# Minibinder design against a YecA family protein from Spongiibacteraceae

Target sequence: MEFTHFDKEQEQSLRERLARLHSHEAVLSYPQLQGFLFALACSPETIRPSEWFDLIWLNDEPQFDNEQEARSFYRQVVALSEHIADMARQRRFLPFSARYSELWQQELSQWCEGLLMGHHYLEDLWMIAIDDLNDQTVIENVDTALSLASTFADVINAQQLSFEEGMELTDDHLPEAYDLFWKVLGTYASVARLWAEGAWDFDAEQLFLALEPVGHEEACPCGSGEVFSKCCLH

Starting binder sequence: SKTRRQIHAEKYTEVAMSDNPRETLKRHIRDFKAAFEENGADTEVNDRLLEYVDEYYVTLDQAGLILMYLVGQLDKIKQ

Predicted starting complex, target first:
Amino acid sequence: MEFTHFDKEQEQSLRERLARLHSHEAVLSYPQLQGFLFALACSPETIRPSEWFDLIWLNDEPQFDNEQEARSFYRQVVALSEHIADMARQRRFLPFSARYSELWQQELSQWCEGLLMGHHYLEDLWMIAIDDLNDQTVIENVDTALSLASTFADVINAQQLSFEEGMELTDDHLPEAYDLFWKVLGTYASVARLWAEGAWDFDAEQLFLALEPVGHEEACPCGSGEVFSKCCLH
Amino acid sequence: SKTRRQIHAEKYTEVAMSDNPRETLKRHIRDFKAAFEENGADTEVNDRLLEYVDEYYVTLDQAGLILMYLVGQLDKIKQ
Repeated sequence: MEFTHFDKEQEQSLRERLARLHSHEAVLSYPQLQGFLFALACSPETIRPSEWFDLIWLNDEPQFDNEQEARSFYRQVVALSEHIADMARQRRFLPFSARYSELWQQELSQWCEGLLMGHHYLEDLWMIAIDDLNDQTVIENVDTALSLASTFADVINAQQLSFEEGMELTDDHLPEAYDLFWKVLGTYASVARLWAEGAWDFDAEQLFLALEPVGHEEACPCGSGEVFSKCCLH
Repeated sequence: SKTRRQIHAEKYTEVAMSDNPRETLKRHIRDFKAAFEENGADTEVNDRLLEYVDEYYVTLDQAGLILMYLVGQLDKIKQ
């Protein structure tokens, strides 16, 4: 099936299917699914739909009426994942307006819950990528993105904690926090590219250190088990 | 337009499948040297690599690393 767009009709259809399944606590809510799929789209290494799809179930996979219905649902979720990845490439990270609004605070909370769930699934991979990049700015921005996701996942709890620590986070601060969130999500979405590009960025000194000559009396690199001088050395 | 990965894979395959991998690798190093010169870049590393390939046995893994370096450097130079 070719997907050129994830249009309003596809979105509405999926929302309705998820609402029915979610009411039985079988699957993530639609905003939670959006956040979860965004985390997967930003994964430091590409994760195929077959590897993550079953993570959307809160319990066992629900019984569908037939195999065609199950495949139809799978295709809708994959189409949404492709759409979200496409939006992320265009630097449209959140499915909300660029300006913070209380009108969708609950939806943003669910989105952030989904993001954190997807991120935790990928936590070991993220640790490897961050360690390899070894870039303090990237580390700080990713940490900030996750901290702000935690804040927006439960604003009331975050405000309570900030008050107890003497760093009051009021409703008036939320628009600026959201602007920062959007900014640092840019770094979060860039890690995979930065990590892949880093494999190509080494200098001549590193190259020649890695080009250790094979000694004449060492085992032949052909794998024969013979001494190099008596095997492949010419 | 080919990516760095595609360019690397093509040149590596040419070395790995060649009847004379050493000479094929040297030819690639010379081609990169010419490209560096066309873009006004220093070619000292290319000369050192040619000397290395002349003096030492170069495994396919090492050839891959050499080509990875040269592909990456040319990409930076052209930016």

All structures and binding outcomes described here were predicted computationally, not measured.

## Helices 3 and 4 and target residues 200–228

The first variant combined Ala16Glu and Gly72Ser. Binder Ala16, in helix 1, had no stable target contact, and Gly72, in helix 4, only grazed target Trp200. The pair seemed unfavorable to predicted binding, so the starting design remained the parent sequence. No reliable complex emerged to explain why.

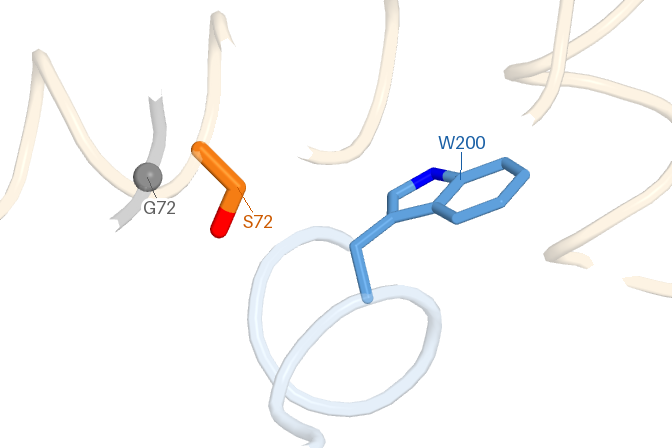
Gly72Ser beside target Trp200, with the old side chain gray, the new one orange and the target blue. Dashes in these pictures mark polar contacts in a single prediction; the description keeps to bonds found in a majority of the models.

Ala16Glu was next paired with Tyr52Phe in helix 3, where the tyrosine lay against target Leu211 and hydrogen-bonded to its backbone. This variant's predicted hold was weaker, and it was dropped. Phenylalanine lacks the hydroxyl, but with the binder's placement uncertain, neither mutation could be blamed.

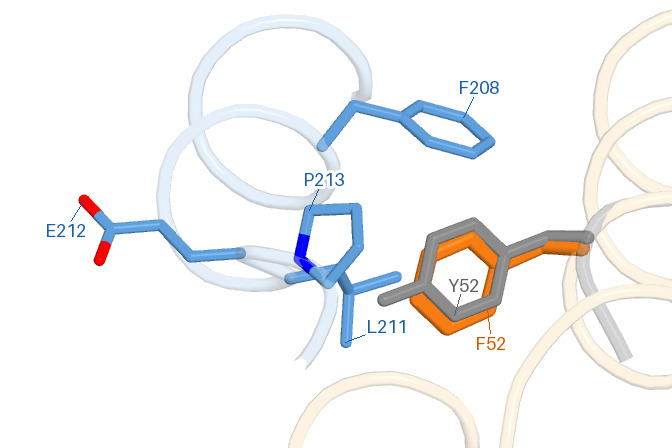
Tyr52Phe, overlaid on the parent pose, near target Phe208, Leu211 and Pro213.

Arg4Lys, Leu49Phe, Tyr52Phe and Lys76Met came together. The original residues touched target Trp200, Leu207 and Phe208, Leu211, and Asp201, respectively, the last through a salt bridge. The verdict was reduced predicted binding, and none was kept. The model settled on no clear pose, leaving the cause open.

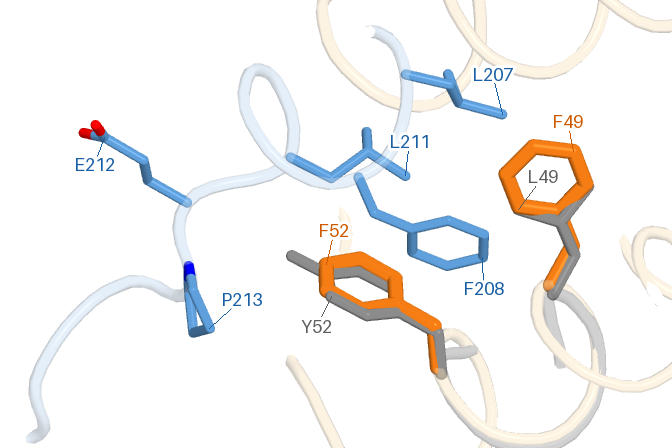
Tyr52Phe and Leu49Phe, overlaid on the parent pose, near target Leu207, Phe208 and Leu211.

Tyr57Leu changed a loop residue resting on target Pro221 and Phe228, and Leu65Tyr a helix 4 residue against target Phe202 and Leu207. Together they appeared unfavorable to modelled binding and were discarded. No dependable structure resulted, though reshaping two hydrophobic contacts may have spoiled the fit.

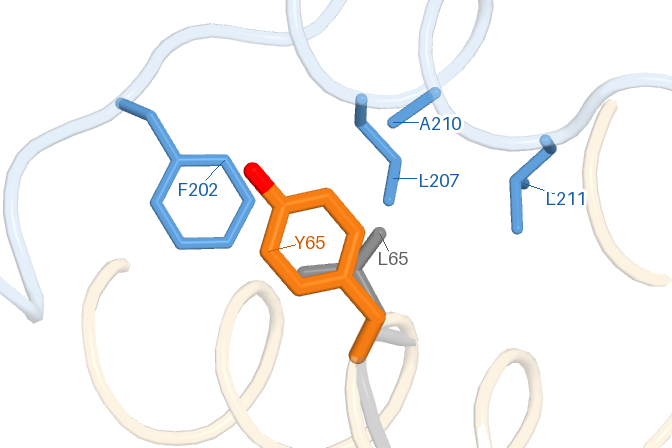
Leu65Tyr, overlaid on the parent pose, near target Phe202, Leu207 and Leu211.

## Helices 1 and 4 and target residues 183–202

The next variant carried His8Phe, Met17Gln, Tyr52Phe and Thr59Asn. In helix 1, His8 touched target Trp200 and Met17 had no lasting partner. Tyr52 met target Leu211, and loop residue Thr59 met target Pro221. The predicted hold was stronger, and all four entered the parent sequence.

The binder shifted position. Its Phe8 packed against target Arg193, Leu194 and Trp200, while Gln17 touched target Lys183 and hydrogen-bonded to Thr187. Binder Phe52 lay against target Phe208, Leu211 and Pro213, and Asn59 brushed target Arg89. Binder Arg5 and Tyr12 also gained contacts, while Leu65 and Met68 lost some. Broader engagement of helix 1 probably helped, but no single mutation could be credited.

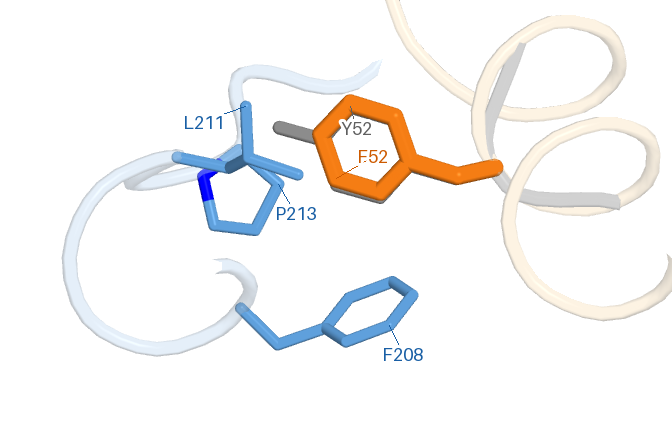
Tyr52Phe near target Phe208, Leu211 and Pro213, with the old binder overlaid on the new pose.

Ala9Ile and Met68Gln followed. Ala9, in helix 1, scarcely reached target Asp135 and Leu194, while Met68, in helix 4, lay along target Gly198, Ala199 and Trp200. The verdict was improved predicted binding, and both were kept. Ile9 now packed against target Asp135 and Leu194, and Gln68 hydrogen-bonded to target Arg193 while touching Trp200 and Phe202. Isoleucine may have filled a gap, and the amide may have suited these partly polar surroundings.

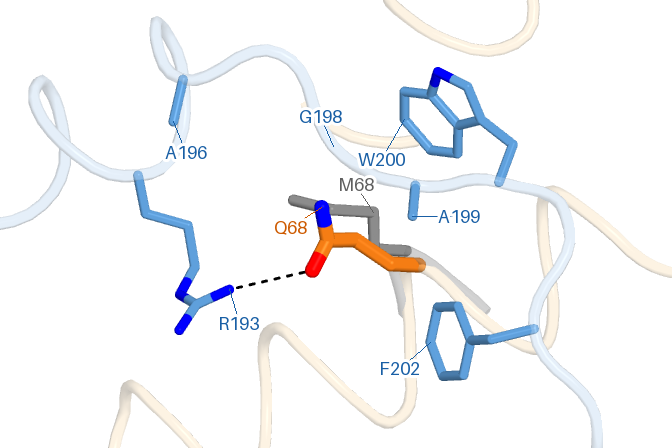
Met68Gln among target Arg193, Ala199, Trp200 and Phe202.

Phe8Ile was combined with Asp61Gln. Binder Phe8 spanned target Arg193, Leu194 and Trp200, and Asp61, in helix 4, formed salt bridges with target Arg89 and Arg193. The pair seemed strongly unfavorable to predicted binding and was rejected. Ile8 reached only target Trp200, Gln61 had no stable partner, and binder Ile9 and Tyr12 lost target Leu194. Removing the broad ring, the charge between two arginines, or both was the likely cause.

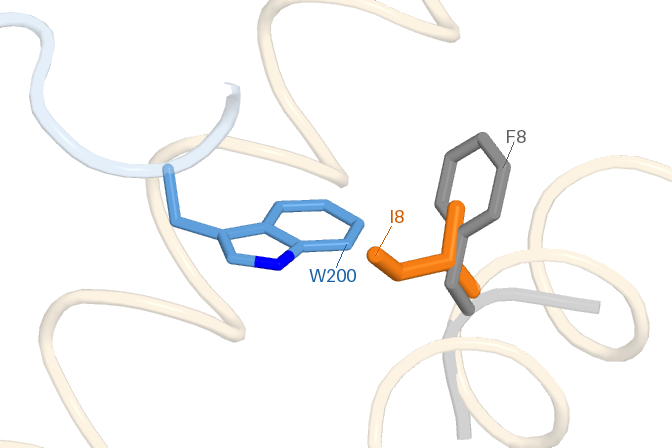
Phe8Ile beside target Trp200, with the old binder overlaid on the new pose.

## The loop between helices 3 and 4

Asp54His altered a helix 3 residue that grazed target His216. Its companion, Tyr56Val, replaced a loop residue that packed against target Pro213 and Gly215 and made a backbone hydrogen bond to His216. The computed hold was much weaker, and the parent sequence stood. No trustworthy pose emerged, although valine plausibly could not cover the surface that the ring had.

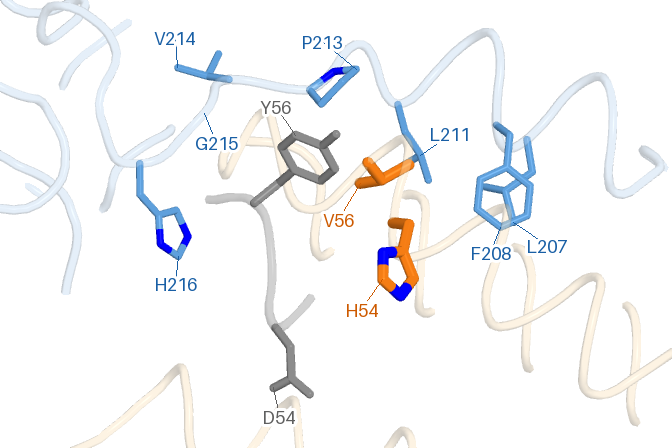
Tyr56Val and Asp54His, overlaid on the parent pose, near target Pro213, Gly215 and His216.

Asn59Phe came with Gln73His. Loop residue Asn59 rested on target Arg89, and Gln73, in helix 4, by then only skimmed target Phe202. The verdict was sharply reduced predicted binding, and both were dropped. A bulky ring may have crowded the loop, but there was no reliable complex to confirm it.

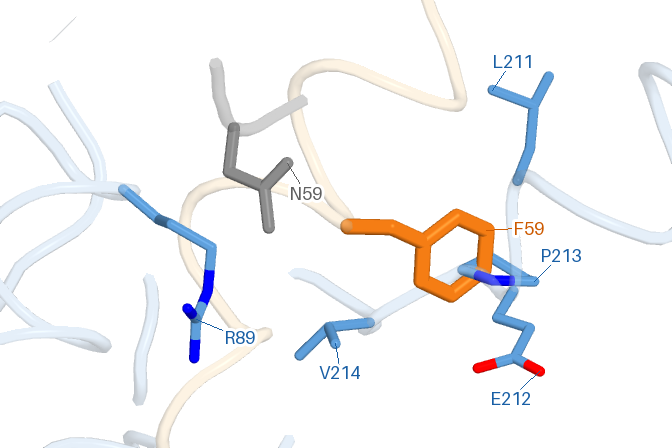
Asn59Phe, overlaid on the parent pose, near target Arg89, Glu212 and Pro213.

## Helices 3 and 4 at target Arg193, Trp200 and Leu211

Gly64Ala and Gly72Ser replaced two helix 4 glycines that lightly touched target Arg193 and Trp200, respectively. They appeared favorable to predicted binding and joined the parent sequence. Ala64 packed against target Arg193, and Ser72 both touched target Trp200 and hydrogen-bonded to its backbone. Binder Tyr12 gained hydrogen bonds to target Ser190 and Arg193, although some other contacts with that arginine disappeared.

Small side chains probably filled spare room and may have steadied the helix. Gly72Ser had earlier been part of a losing pair, so its companion mutation or the shifted pose may have mattered.

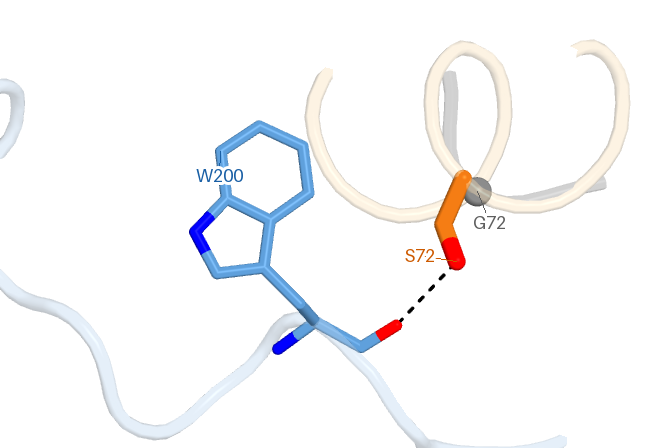
Gly72Ser beside target Trp200.

Phe52Val and Asp61Phe changed the ring lying on target Leu211 and Pro213 and the carboxylate bridging target Arg89 and Arg193. This variant's modelled hold was far weaker, and it was discarded. Val52 kept target Pro213 but lost Leu211, and Phe61 touched target Arg89 without either salt bridge. Both variants that neutralized Asp61 thus fared very poorly, suggesting that its charge mattered, though neither isolated it.

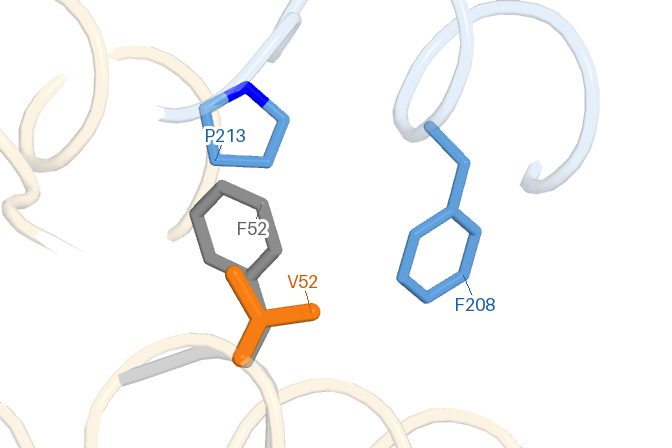
Phe52Val near target Phe208 and Pro213, with the old binder overlaid on the new pose.

## The end of helix 1 and target Arg91

Gln17Lys was paired with Phe52Trp. Gln17 touched target Lys183 and hydrogen-bonded to Thr187, while binder Phe52 covered target Leu211 and Pro213. The verdict was greatly reduced predicted binding, and neither was kept. Lys17 made only glancing contacts, perhaps repelled by target Arg91 and Lys183. Trp52 retained both partners and added target Phe208, so the contacts pointed more toward the lysine, without excluding a cost from tryptophan's bulk.

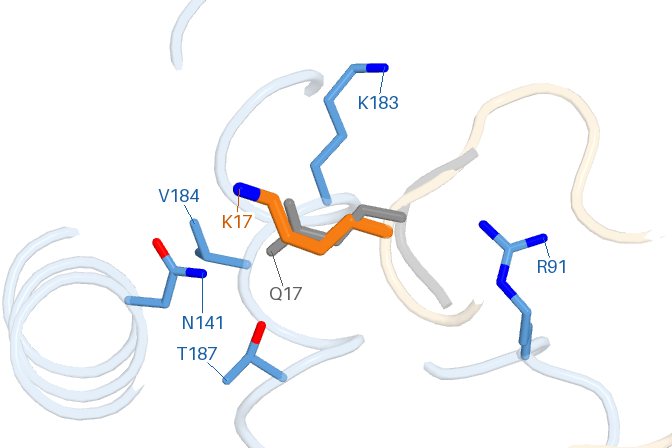
Gln17Lys near target Arg91, Asn141, Lys183 and Thr187.

Ala16Glu returned alongside Thr24Val. By then, binder Ala16 made a backbone hydrogen bond to target Arg91, while Thr24, in helix 2, had no regular target contact. The pair seemed favorable to computed binding and was carried forward. Glu16 kept that bond and packed against target Arg91 and Gly186, while Val24 still had no partner. Helix 4 gained contacts around target Ala196 to Ala199, and binder Gln17 lost its hydrogen bond.

Glutamate may have suited the nearby arginine, although no salt bridge appeared. Its two earlier, unsuccessful appearances had come before position 16 engaged the target.

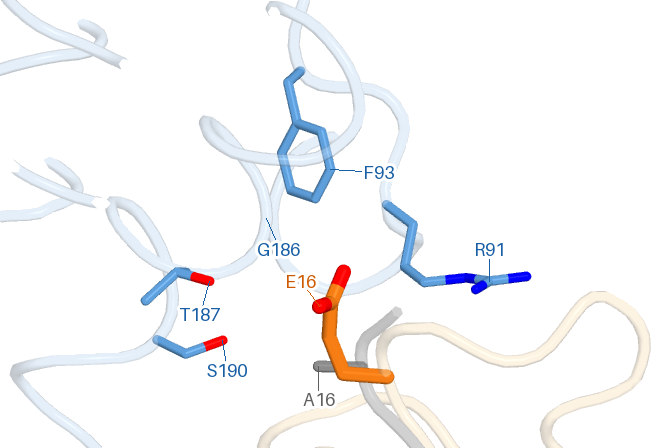
Ala16Glu near target Arg91, Phe93 and Gly186.

## Contacts along target Trp200 to Phe208

Ile9Thr and Tyr69Lys came next. Ile9 packed against target Asp135 and Leu194, and Tyr69, in helix 4, covered target Phe202, Asp203, Ala204 and Leu207. The predicted hold was much weaker, and the variant was dropped. The binder could not be placed reliably; polar or charged replacements probably suited these largely hydrophobic contacts poorly.

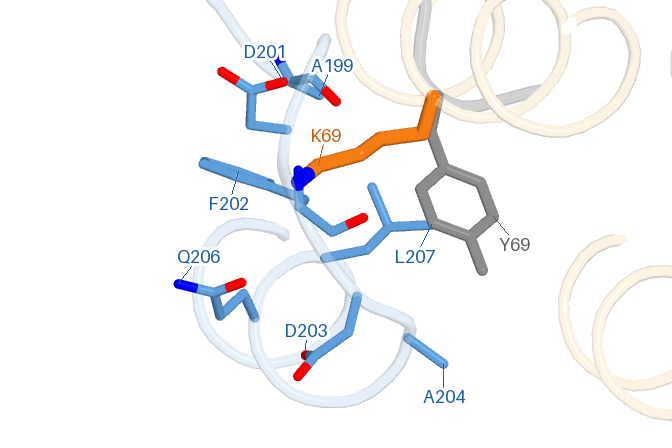
Tyr69Lys, overlaid on the parent pose, near target Phe202, Ala204 and Leu207.

Val15Ile and Val45Ile enlarged two valines, one in helix 1 grazing target Arg91 and one in helix 3 grazing target Ala204 and Phe208. The verdict was reduced predicted binding, leaving the parent sequence unchanged. Ile15 remained marginal and Ile45 packed against target Ala204, but binder Leu65 and Gln68 lost their recently gained contacts. The extra bulk may have nudged helix 4 away.

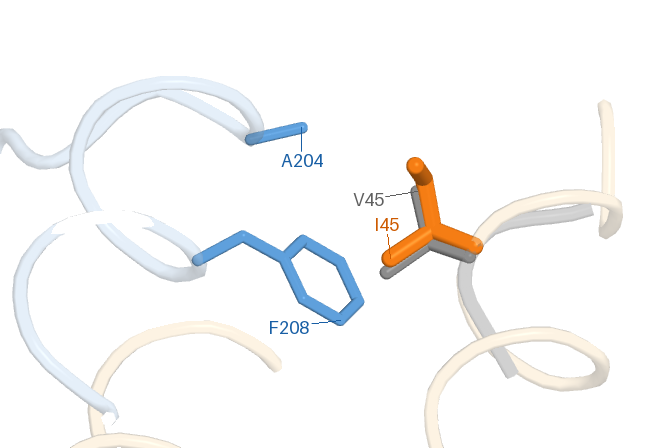
Val45Ile beside target Ala204 and Phe208.

Arg4Phe was combined with the reversion Glu16Ala. In helix 1, Arg4 lay against target Trp200, and Glu16 against target Arg91 and Gly186. The pair appeared unfavorable to predicted binding and was not kept. Phe4 hardly reached the tryptophan, and Ala16 kept its backbone bond to target Arg91 but no longer packed against it. Arginine's reach and attraction to aromatic rings, glutamate's packing, or both may have been missed.

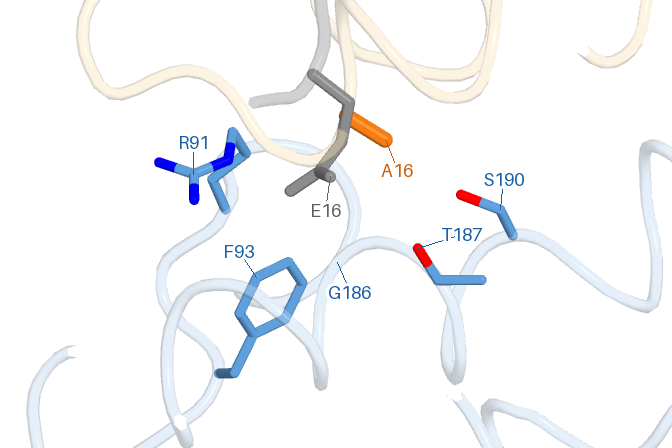
Glu16Ala near target Arg91, Phe93 and Gly186.

## The whole interface

The best design carried His8Phe, Ala9Ile, Ala16Glu, Met17Gln, Thr24Val, Tyr52Phe, Thr59Asn, Gly64Ala, Met68Gln and Gly72Ser. Its predicted binding was far better than the starting design's, and its interface was modelled with confidence.

Final binder sequence: SKTRRQIFIEKYTEVEQSDNPREVLKRHIRDFKAAFEENGADTEVNDRLLEFVDEYYVNLDQAALILQYLVSQLDKIKQ

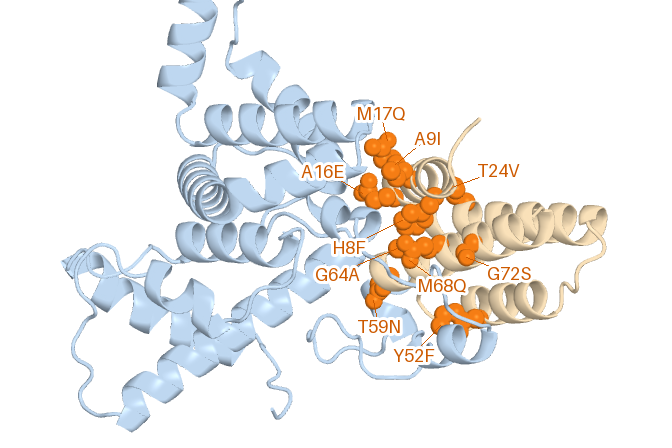
The final complex, with the target pale blue, the binder pale orange and side chains that differ from the start as orange spheres.

The predictions favored a helix 1 with aromatic Phe8 and hydrophobic Ile9 around target Leu194, and Tyr12 hydrogen-bonding to target Ser190 and Arg193. Farther along, they favored acidic Glu16 and neutral, polar Gln17 near target Arg91 and Lys183. In helix 4, they favored acidic Asp61 between target Arg89 and Arg193, small Ala64, and polar Gln68 and Ser72 bonding to the target backbone. Aromatic binder residues at 52, 56 and 69, with leucines at 49 and 65, covered target residues 202–215.

Variants fared worst when they neutralized binder Asp61, removed the rings at 8, 52, 56 or 69, or placed lysine at 17 or phenylalanine at 59. Because every variant combined mutations, these preferences for individual positions remained inferences.